Tuning a minibinder against a CheW-like protein

The target is a CheW-like domain-containing protein from Chloroflexus, or possibly one domain of it. Its site is a largely hydrophobic surface of strands, loops and helical segments, with a few arginines and aspartates mixed in.

Target sequence: MILLIETVARRYVCRQHDVDSVGLATQAEQDERGRRIMRHHLGPLLDPADPPASGRLHALTINLRRRVVELVVPRVDLLAEAPVIVPLAPFLTARLRLPWANGVALLDDQPVIVLDLRRMAADLALGLRLAHA

Starting minibinder, 92 residues: NEDEDFKKFLELFKDFLIFISEEQAKEFKEEFAEKMEKAKTPEEKLKVMFEVLIVPKAAKELIEQNMKKLKINPEALKNPKNQKMLEDFLKQ

In silico complex, binder last:
Amino acid sequence: MILLIETVARRYVCRQHDVDSVGLATQAEQDERGRRIMRHHLGPLLDPADPPASGRLHALTINLRRRVVELVVPRVDLLAEAPVIVPLAPFLTARLRLPWANGVALLDDQPVIVLDLRRMAADLALGLRLAHA
Amino acid sequence: NEDEDFKKFLELFKDFLIFISEEQAKEFKEEFAEKMEKAKTPEEKLKVMFEVLIVPKAAKELIEQNMKKLKINPEALKNPKNQKMLEDFLKQ
């Protein structure tokens, strides 16, 4: 199962099993087990030119051992049909700063980046981020 | 139209650059430019464009099965406007 993720400026996809839940974004600072919730707007996290969204927002929740990571986006949809997903070339994967992009999906005549949200969440919990120019 | 579809393809390259450091983006573009210079036909150039982003087998399948859905015509690479867009992208 594949999730379509929309930020203000971009579209991404991820595998549904990368996230533990999808819901409305909140302002909670801890989950029911006392784990700190680290919340990021996905758009500006990946691209500073992709502004944070406003209004009714959704959260993609990834539960880690000692942290919860919530990625905030304006829209998430479950795709009825799985798109064709192709892997990235070694030429490109050898040059990624962090391994957060791991494929290309063909969606409605457009190629869309496939994100590895579980790896992204793990790296964010360690304080790693993309360096932007 | 074919010019708009070519722009969409270049936008995919730009999208991946957000995941690459500036130094490695320069190396990526230089190697891509070398591969494009060696490609003689529009079809070979389109193949190079896909193969730098995706696994070569998947790029061939994409071209043969679904690339028409992306509306990218190899002949679009002969258009001087599209060549300039590619050159501008590589210069940054």

The binder's first helix sets Phe16 and Phe19 against nonpolar target residues. Its second helix meets the target's Phe91 and Arg95, while later stretches run past target residues 86 to 89 and Leu106. The structures here are modeled, so every effect on binding is a prediction, not a measurement. Each mutant is built on the running best, initially the starting design.

If the binder undergoes I18E+F32S+L53Y, its complex with the target is predicted to form less readily. Binder Ile18 originally rests on the target's Leu46 and Asp47, Phe32 grazes target Phe91, and Leu53 shares a backbone hydrogen bond with target Ala89. The mutant has no reliable pose, but a glutamate near Asp47 could be repelled.

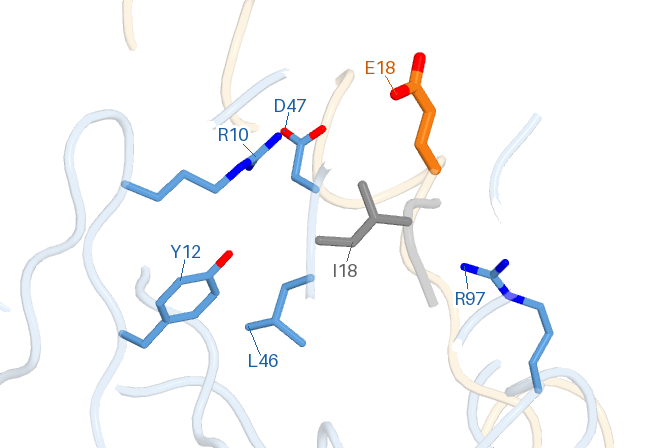
I18E overlaid on the earlier pose, with the old side chain gray, the new one orange, and target residues including Leu46 and Asp47 blue. These views use one predicted model apiece and draw its polar contacts as dashes; the text follows the consensus of the predictions, so the two can differ.

Scoring I18D+V52E+V55Q suggests poorer predicted binding. Position 18 again turns acidic, and the binder valines that touch the target's Phe91 and Pro87 become polar. Losing that nonpolar contact may hurt, though the new arrangement is too uncertain to tell.

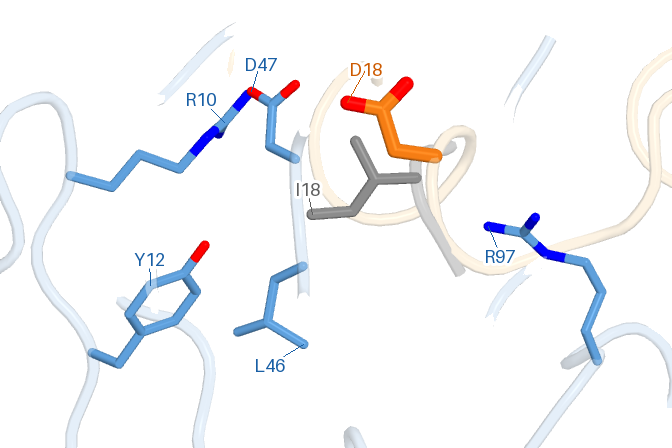
I18D placed on the earlier pose, near target Arg10, Leu46 and Asp47.

What I20M does, basically, is boost predicted binding by a wide margin. In the loop after the first helix, Ile20 touches the target's Leu92 and Arg95 and hydrogen-bonds through its backbone to Arg97. Met20 keeps Arg95 and reaches target Leu96, giving up the other contacts. Binder Phe28 and Lys35 also pick up target Leu92 and Phe91, respectively. Flexible, unbranched methionine probably fits this spot better than isoleucine, which branches next to the backbone. This mutant becomes the running best.

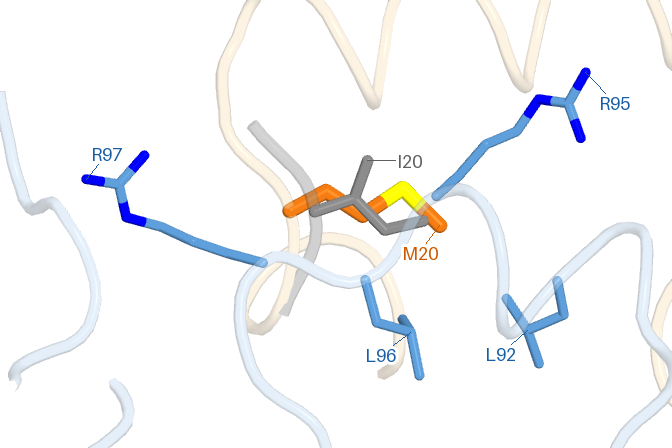
I20M among target Leu92, Arg95, Leu96 and Arg97.

L53R: a much worse binder, by prediction. Leu53 ends the third helix, its backbone bonded to target Ala89. Arginine could in principle keep that bond, so the likelier problem is a charge beside the target's Phe91 and Leu92. No dependable pose is available to confirm this.

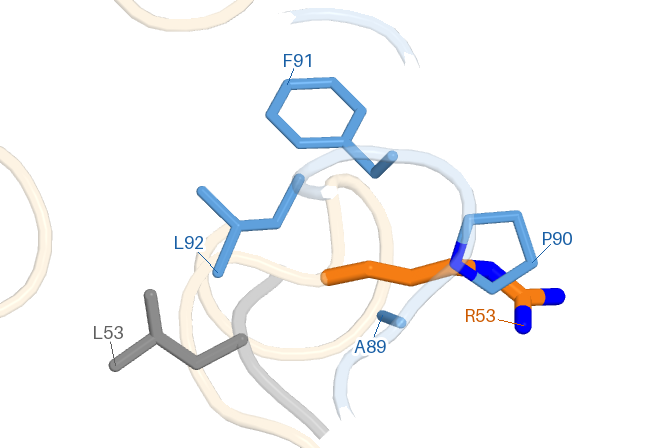
L53R overlaid on the earlier pose, beside target Ala89, Phe91 and Leu92.

Looking at F16D+F28D+I54F, the computed binding verdict is strongly unfavorable. Binder Phe16 normally nestles among the target's Leu88, Leu92, Ala101, Val104 and Ile113. Phe28 covers target Phe91, Leu92 and Arg95, and Ile54 meets target Val86. The mutant cannot be placed with confidence; burying aspartates in place of aromatic rings is a plausible cost.

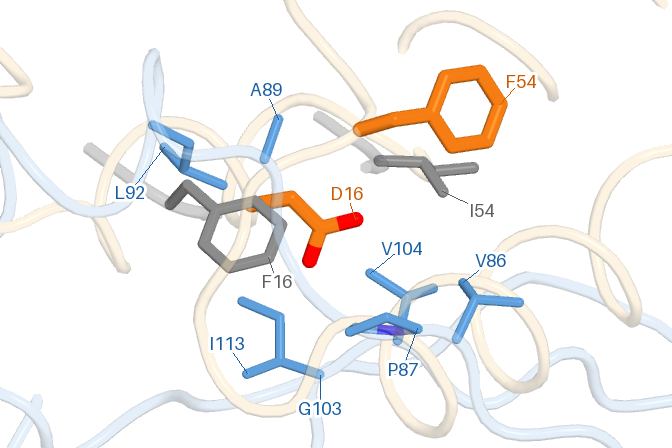
F16D and I54F on the earlier pose, with target Val86, Leu92, Val104 and Ile113.

If the binder takes on I18W+S21Y+E31W, the complex is expected to form far less readily. Large rings replace Ile18, by target Leu46, and Ser21, which only brushes target Arg97. The third ring removes Glu31's salt bridge to target Arg95. Crowding is a reasonable guess, since no convincing pose emerges.

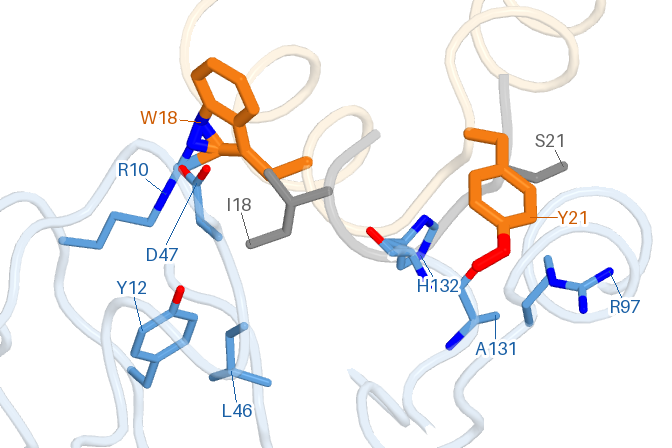
I18W and S21Y with target Arg10, Leu46, Asp47 and Arg97.

Scoring F19V+L53V+L70Y suggests much poorer modeled binding. Binder Phe19 spans the target's Leu46, Trp100, Ala101, Ile113 and Leu115, and valine is probably too short to do the same. However, Leu53 also shrinks, Leu70 grows beside target Gln110 and Pro111, and the resulting pose is unreliable, so blame cannot be assigned.

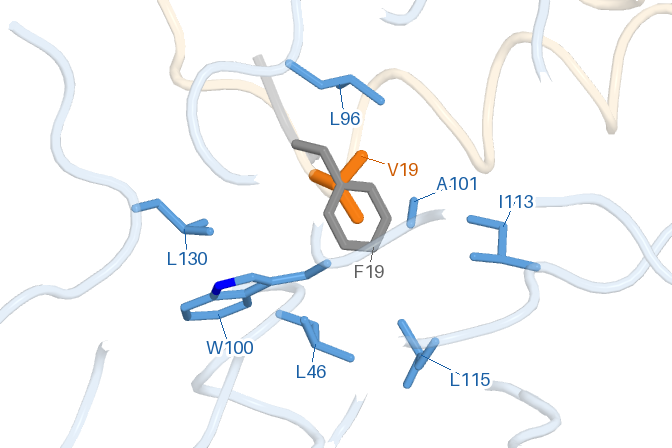
F19V amid target Leu46, Trp100, Ala101, Ile113 and Leu115.

What E27Q+V52E+L53D does is sharply reduce predicted binding. Binder Glu27 has only a glancing contact with target Arg95, whereas Val52 and Leu53 sit against target Phe91 and Ala89. The new contacts are uncertain, but adjacent acids would likely shed water here with little in return.

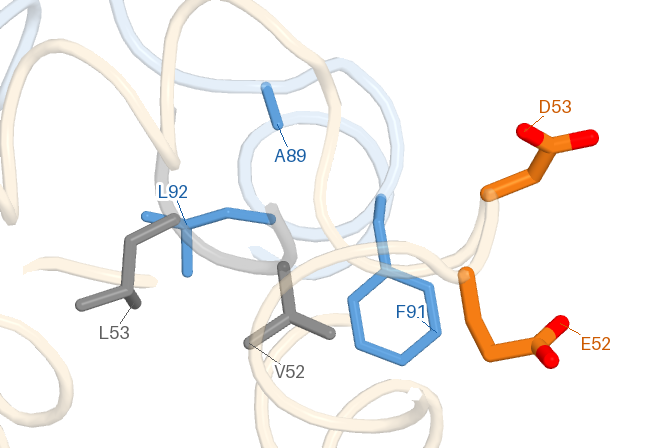
L53D and V52E laid onto the earlier pose, near target Ala89, Phe91 and Leu92.

V52Y: a far worse predicted binder. Val52 leans on the target's Phe91, and this change alone leaves the binder without a trustworthy pose. Although aromatic rings often pair well, there may be room here only for a small side chain.

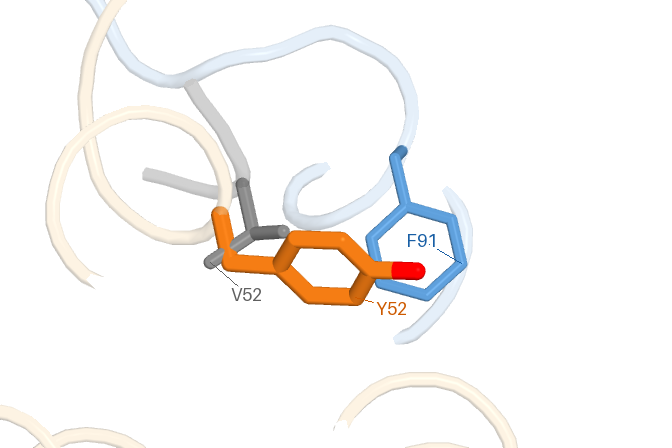
V52Y next to target Phe91.

For E51V+I54R+N66M, the predicted verdict is heavily unfavorable. Binder Glu51 skims target Ala89, Ile54 contacts target Val86, and Asn66 lies on target Leu106. Charging the nonpolar contact at position 54 is the natural suspect, but the mutant's placement is unresolved.

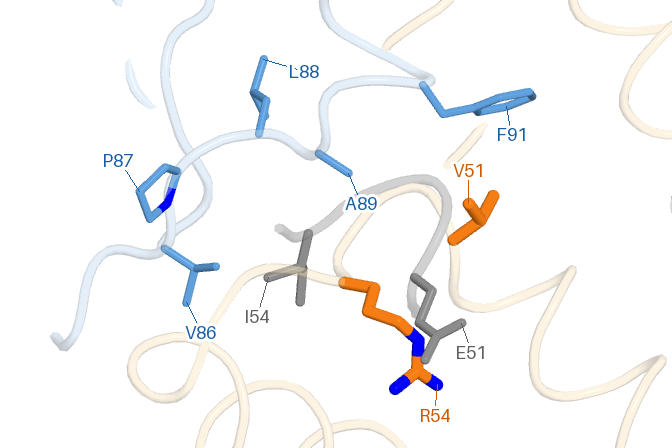
I54R and E51V with target Val86, Pro87, Ala89 and Phe91.

If the binder undergoes K8L+F16Y+L70I, the modeled complex forms much less readily. Lys8 ordinarily hydrogen-bonds to the backbone of target Asp109, which a leucine side chain cannot do. Tyrosine brings a hydroxyl into Phe16's hydrophobic surroundings, and Ile70 changes the shape offered to target Pro111. With no firm pose, any of these could matter.

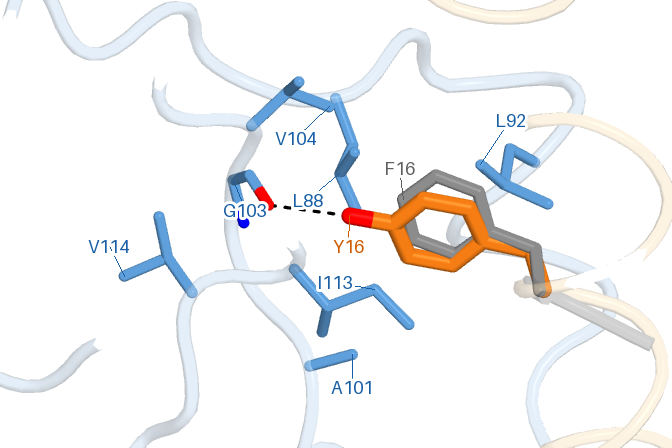
F16Y among target Leu88, Leu92, Ala101, Val104 and Ile113.

Scoring F28V+I54F+K69A suggests better predicted binding. Val28 keeps the target's Phe91 and Arg95 while releasing Leu92. Phe54 retains target Val86 and extends to Val104. Ala69 stays on target Leu106 and adds Asp109 and Gln110. Nearby, binder Met67 gains target Leu106 as Leu70 leaves target Pro111.

The larger ring and a closer-fitting loop may both help, though no change is tested alone. Since Phe54 is accommodated here, the aspartates look more responsible for the result of F16D+F28D+I54F. All three changes join Met20 in the running best.

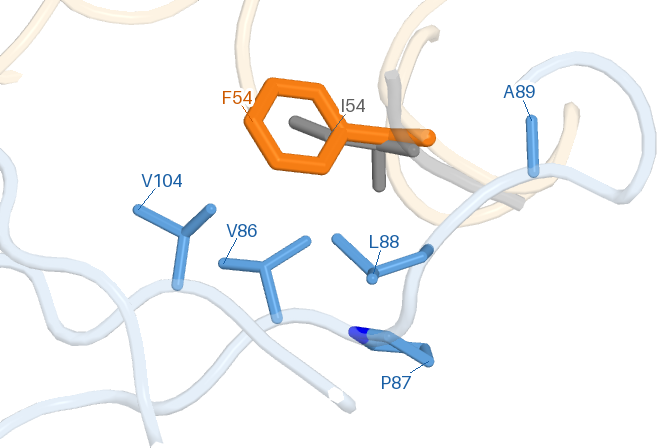
I54F beside target Val86, Leu88 and Val104.

What V28D+V52L+L53V does, in the prediction, is greatly reduce binding. All three binder positions gather around one target segment: Val28 on Phe91 and Arg95, Val52 on Phe91, and Leu53 on Ala89 and Leu92. No credible pose results. The added charge, the altered shapes or both may spoil a snug fit.

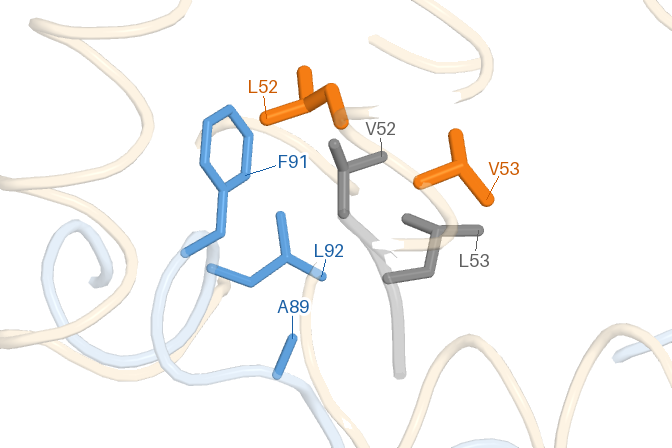
L53V and V52L on the earlier pose, facing target Ala89, Phe91 and Leu92.

F19W+Q24R+E31D: a much worse binder, as computed. Trp19 keeps the backbone bond to target Arg97 and adds hydrogen bonds to the backbones of Leu46 and Leu98. Yet binder Phe16 loses target Ala101, and Ile18 loses target Arg10 and Leu46, as though the bigger ring displaces its neighbors. Target Arg95 also loses its hydrogen bond from binder position 24, and its salt bridge moves from position 31 to Glu27. New hydrogen bonds do not guarantee a better design.

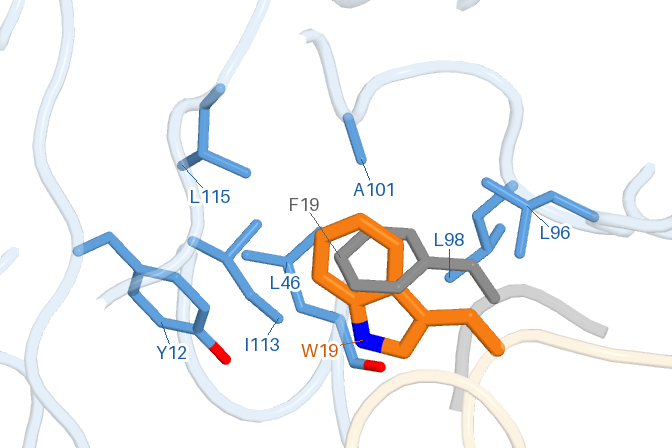
F19W with target Leu46, Leu98, Ala101, Ile113 and Leu115.

Looking at M20I+V28F+A69K, the modeled verdict is very unfavorable. This restores three starting residues while keeping Phe54. Ile20 and Phe28 touch the same target residues as Met20 and Val28, but Lys69 holds only target Leu106. Binder Met67 slips off that leucine, and Leu53 off target Leu92. Phe54 apparently cannot sustain the gains by itself.

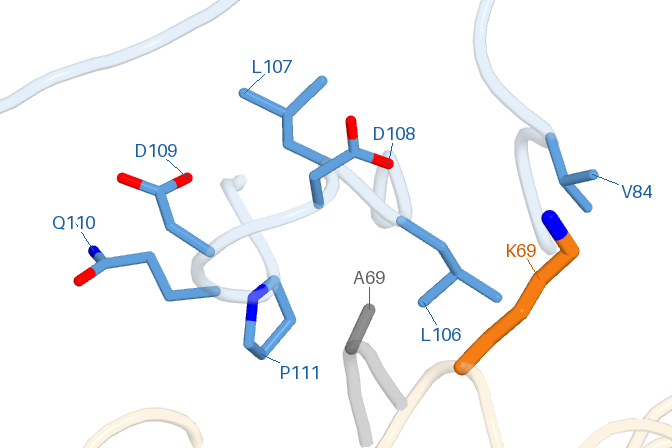
A69K near target Leu106, Asp109, Gln110 and Pro111.

With L12I+I18T+V55N, the complex is predicted to form far less readily. Thr18 hydrogen-bonds to target Arg10 but abandons Leu46 and Asp47. Ile12 keeps target Pro111 and trades Val104 for Val112 and Ile113, while Asn55 adds a backbone bond to target Pro87. The polar gains seem not to repay the lost packing.

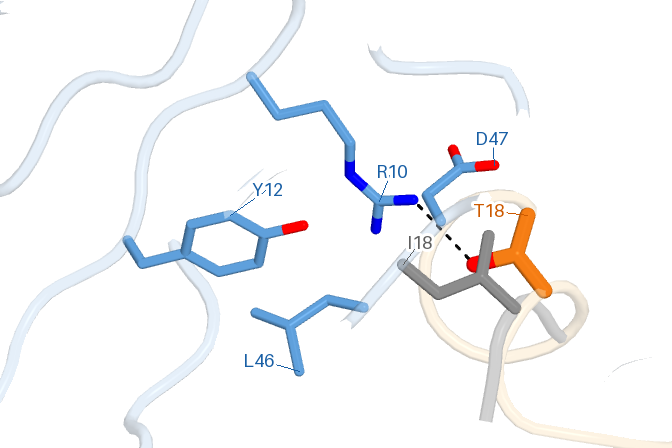
I18T with target Arg10, Tyr12, Leu46 and Asp47.

Scoring V52L+K68L+A69K points to much poorer computed binding. Leu52 still touches target Phe91, although binder Lys35 no longer does, and Leu68 drops the old contact with target Asp109. Lys69 leaves the target's Leu106, Asp109 and Gln110 for Leu107 and a salt bridge with Asp108. Both returns to lysine accompany large losses, hinting that a small residue suits position 69.

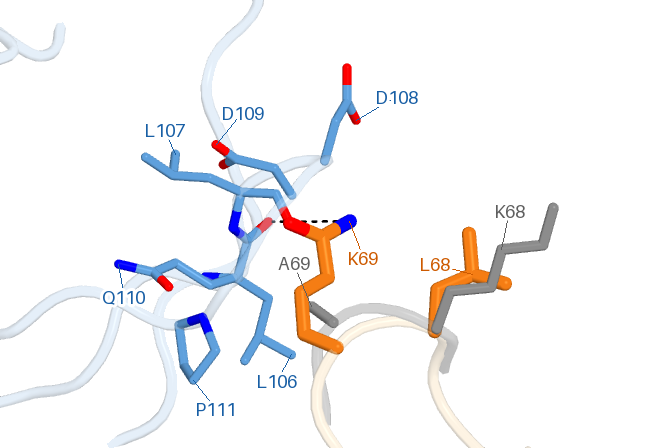
A69K and K68L alongside target Leu106, Asp108 and Asp109.

What E30K+E34K+I63M does, basically, is boost predicted binding. These positions, in the second and fourth helices, make no lasting target contact before or after. Elsewhere, binder Lys8 gains target Pro111, and Glu27 forms a salt bridge with target Arg95. The contacts offer no direct explanation, though altered charge or internal packing might contribute. These changes enter the running best.

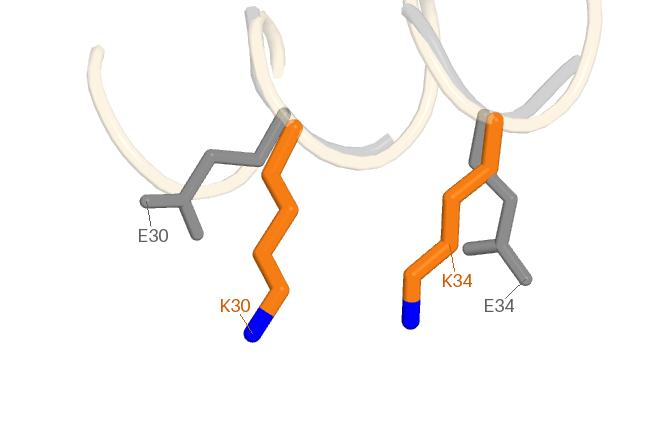
E30K and E34K, with no target residue near enough to draw.

The best design overall carries I20M+F28V+E30K+E34K+I54F+I63M+K69A. Its predicted binding is far better than that of the start, and its interface is modeled with confidence.

Final sequence: NEDEDFKKFLELFKDFLIFMSEEQAKEVKKEFAKKMEKAKTPEEKLKVMFEVLFVPKAAKELMEQNMKALKINPEALKNPKNQKMLEDFLKQ

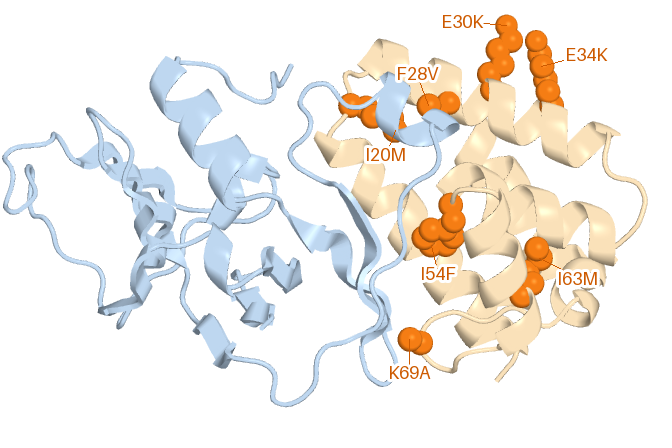
The whole final complex, with the target pale blue, the binder pale orange and the side chains that differ from the start as orange spheres.

Against this target, the predictions favor a closely fitted hydrophobic core. That means phenylalanines at binder positions 16 and 19, over the target's Ala101 and Ile113, isoleucine at 18 against target Leu46, and flexible methionine at 20 reaching target Leu96. Met20 is the only gain traced to a single change. Around target Phe91, the preferred binder residues are aliphatic: valines at 28 and 52, and leucine at 53. An aromatic ring at 54, spanning target Val86 and Val104, and a small alanine at 69, by target Leu106, are favored in combination with Val28.

Around that core, the favored design pairs binder Asp15 with target Arg10 and binder Gln24 and Glu27 with target Arg95, and keeps backbone bonds to target Arg97 and Ala89. The clearest things to avoid are arginine at 53 and tyrosine at 52. On the weaker evidence of combined changes, the predictions also discourage acids on the hydrophobic face, resizing Phe16 or Phe19, lysine at 69, and giving up nonpolar packing for an extra hydrogen bond.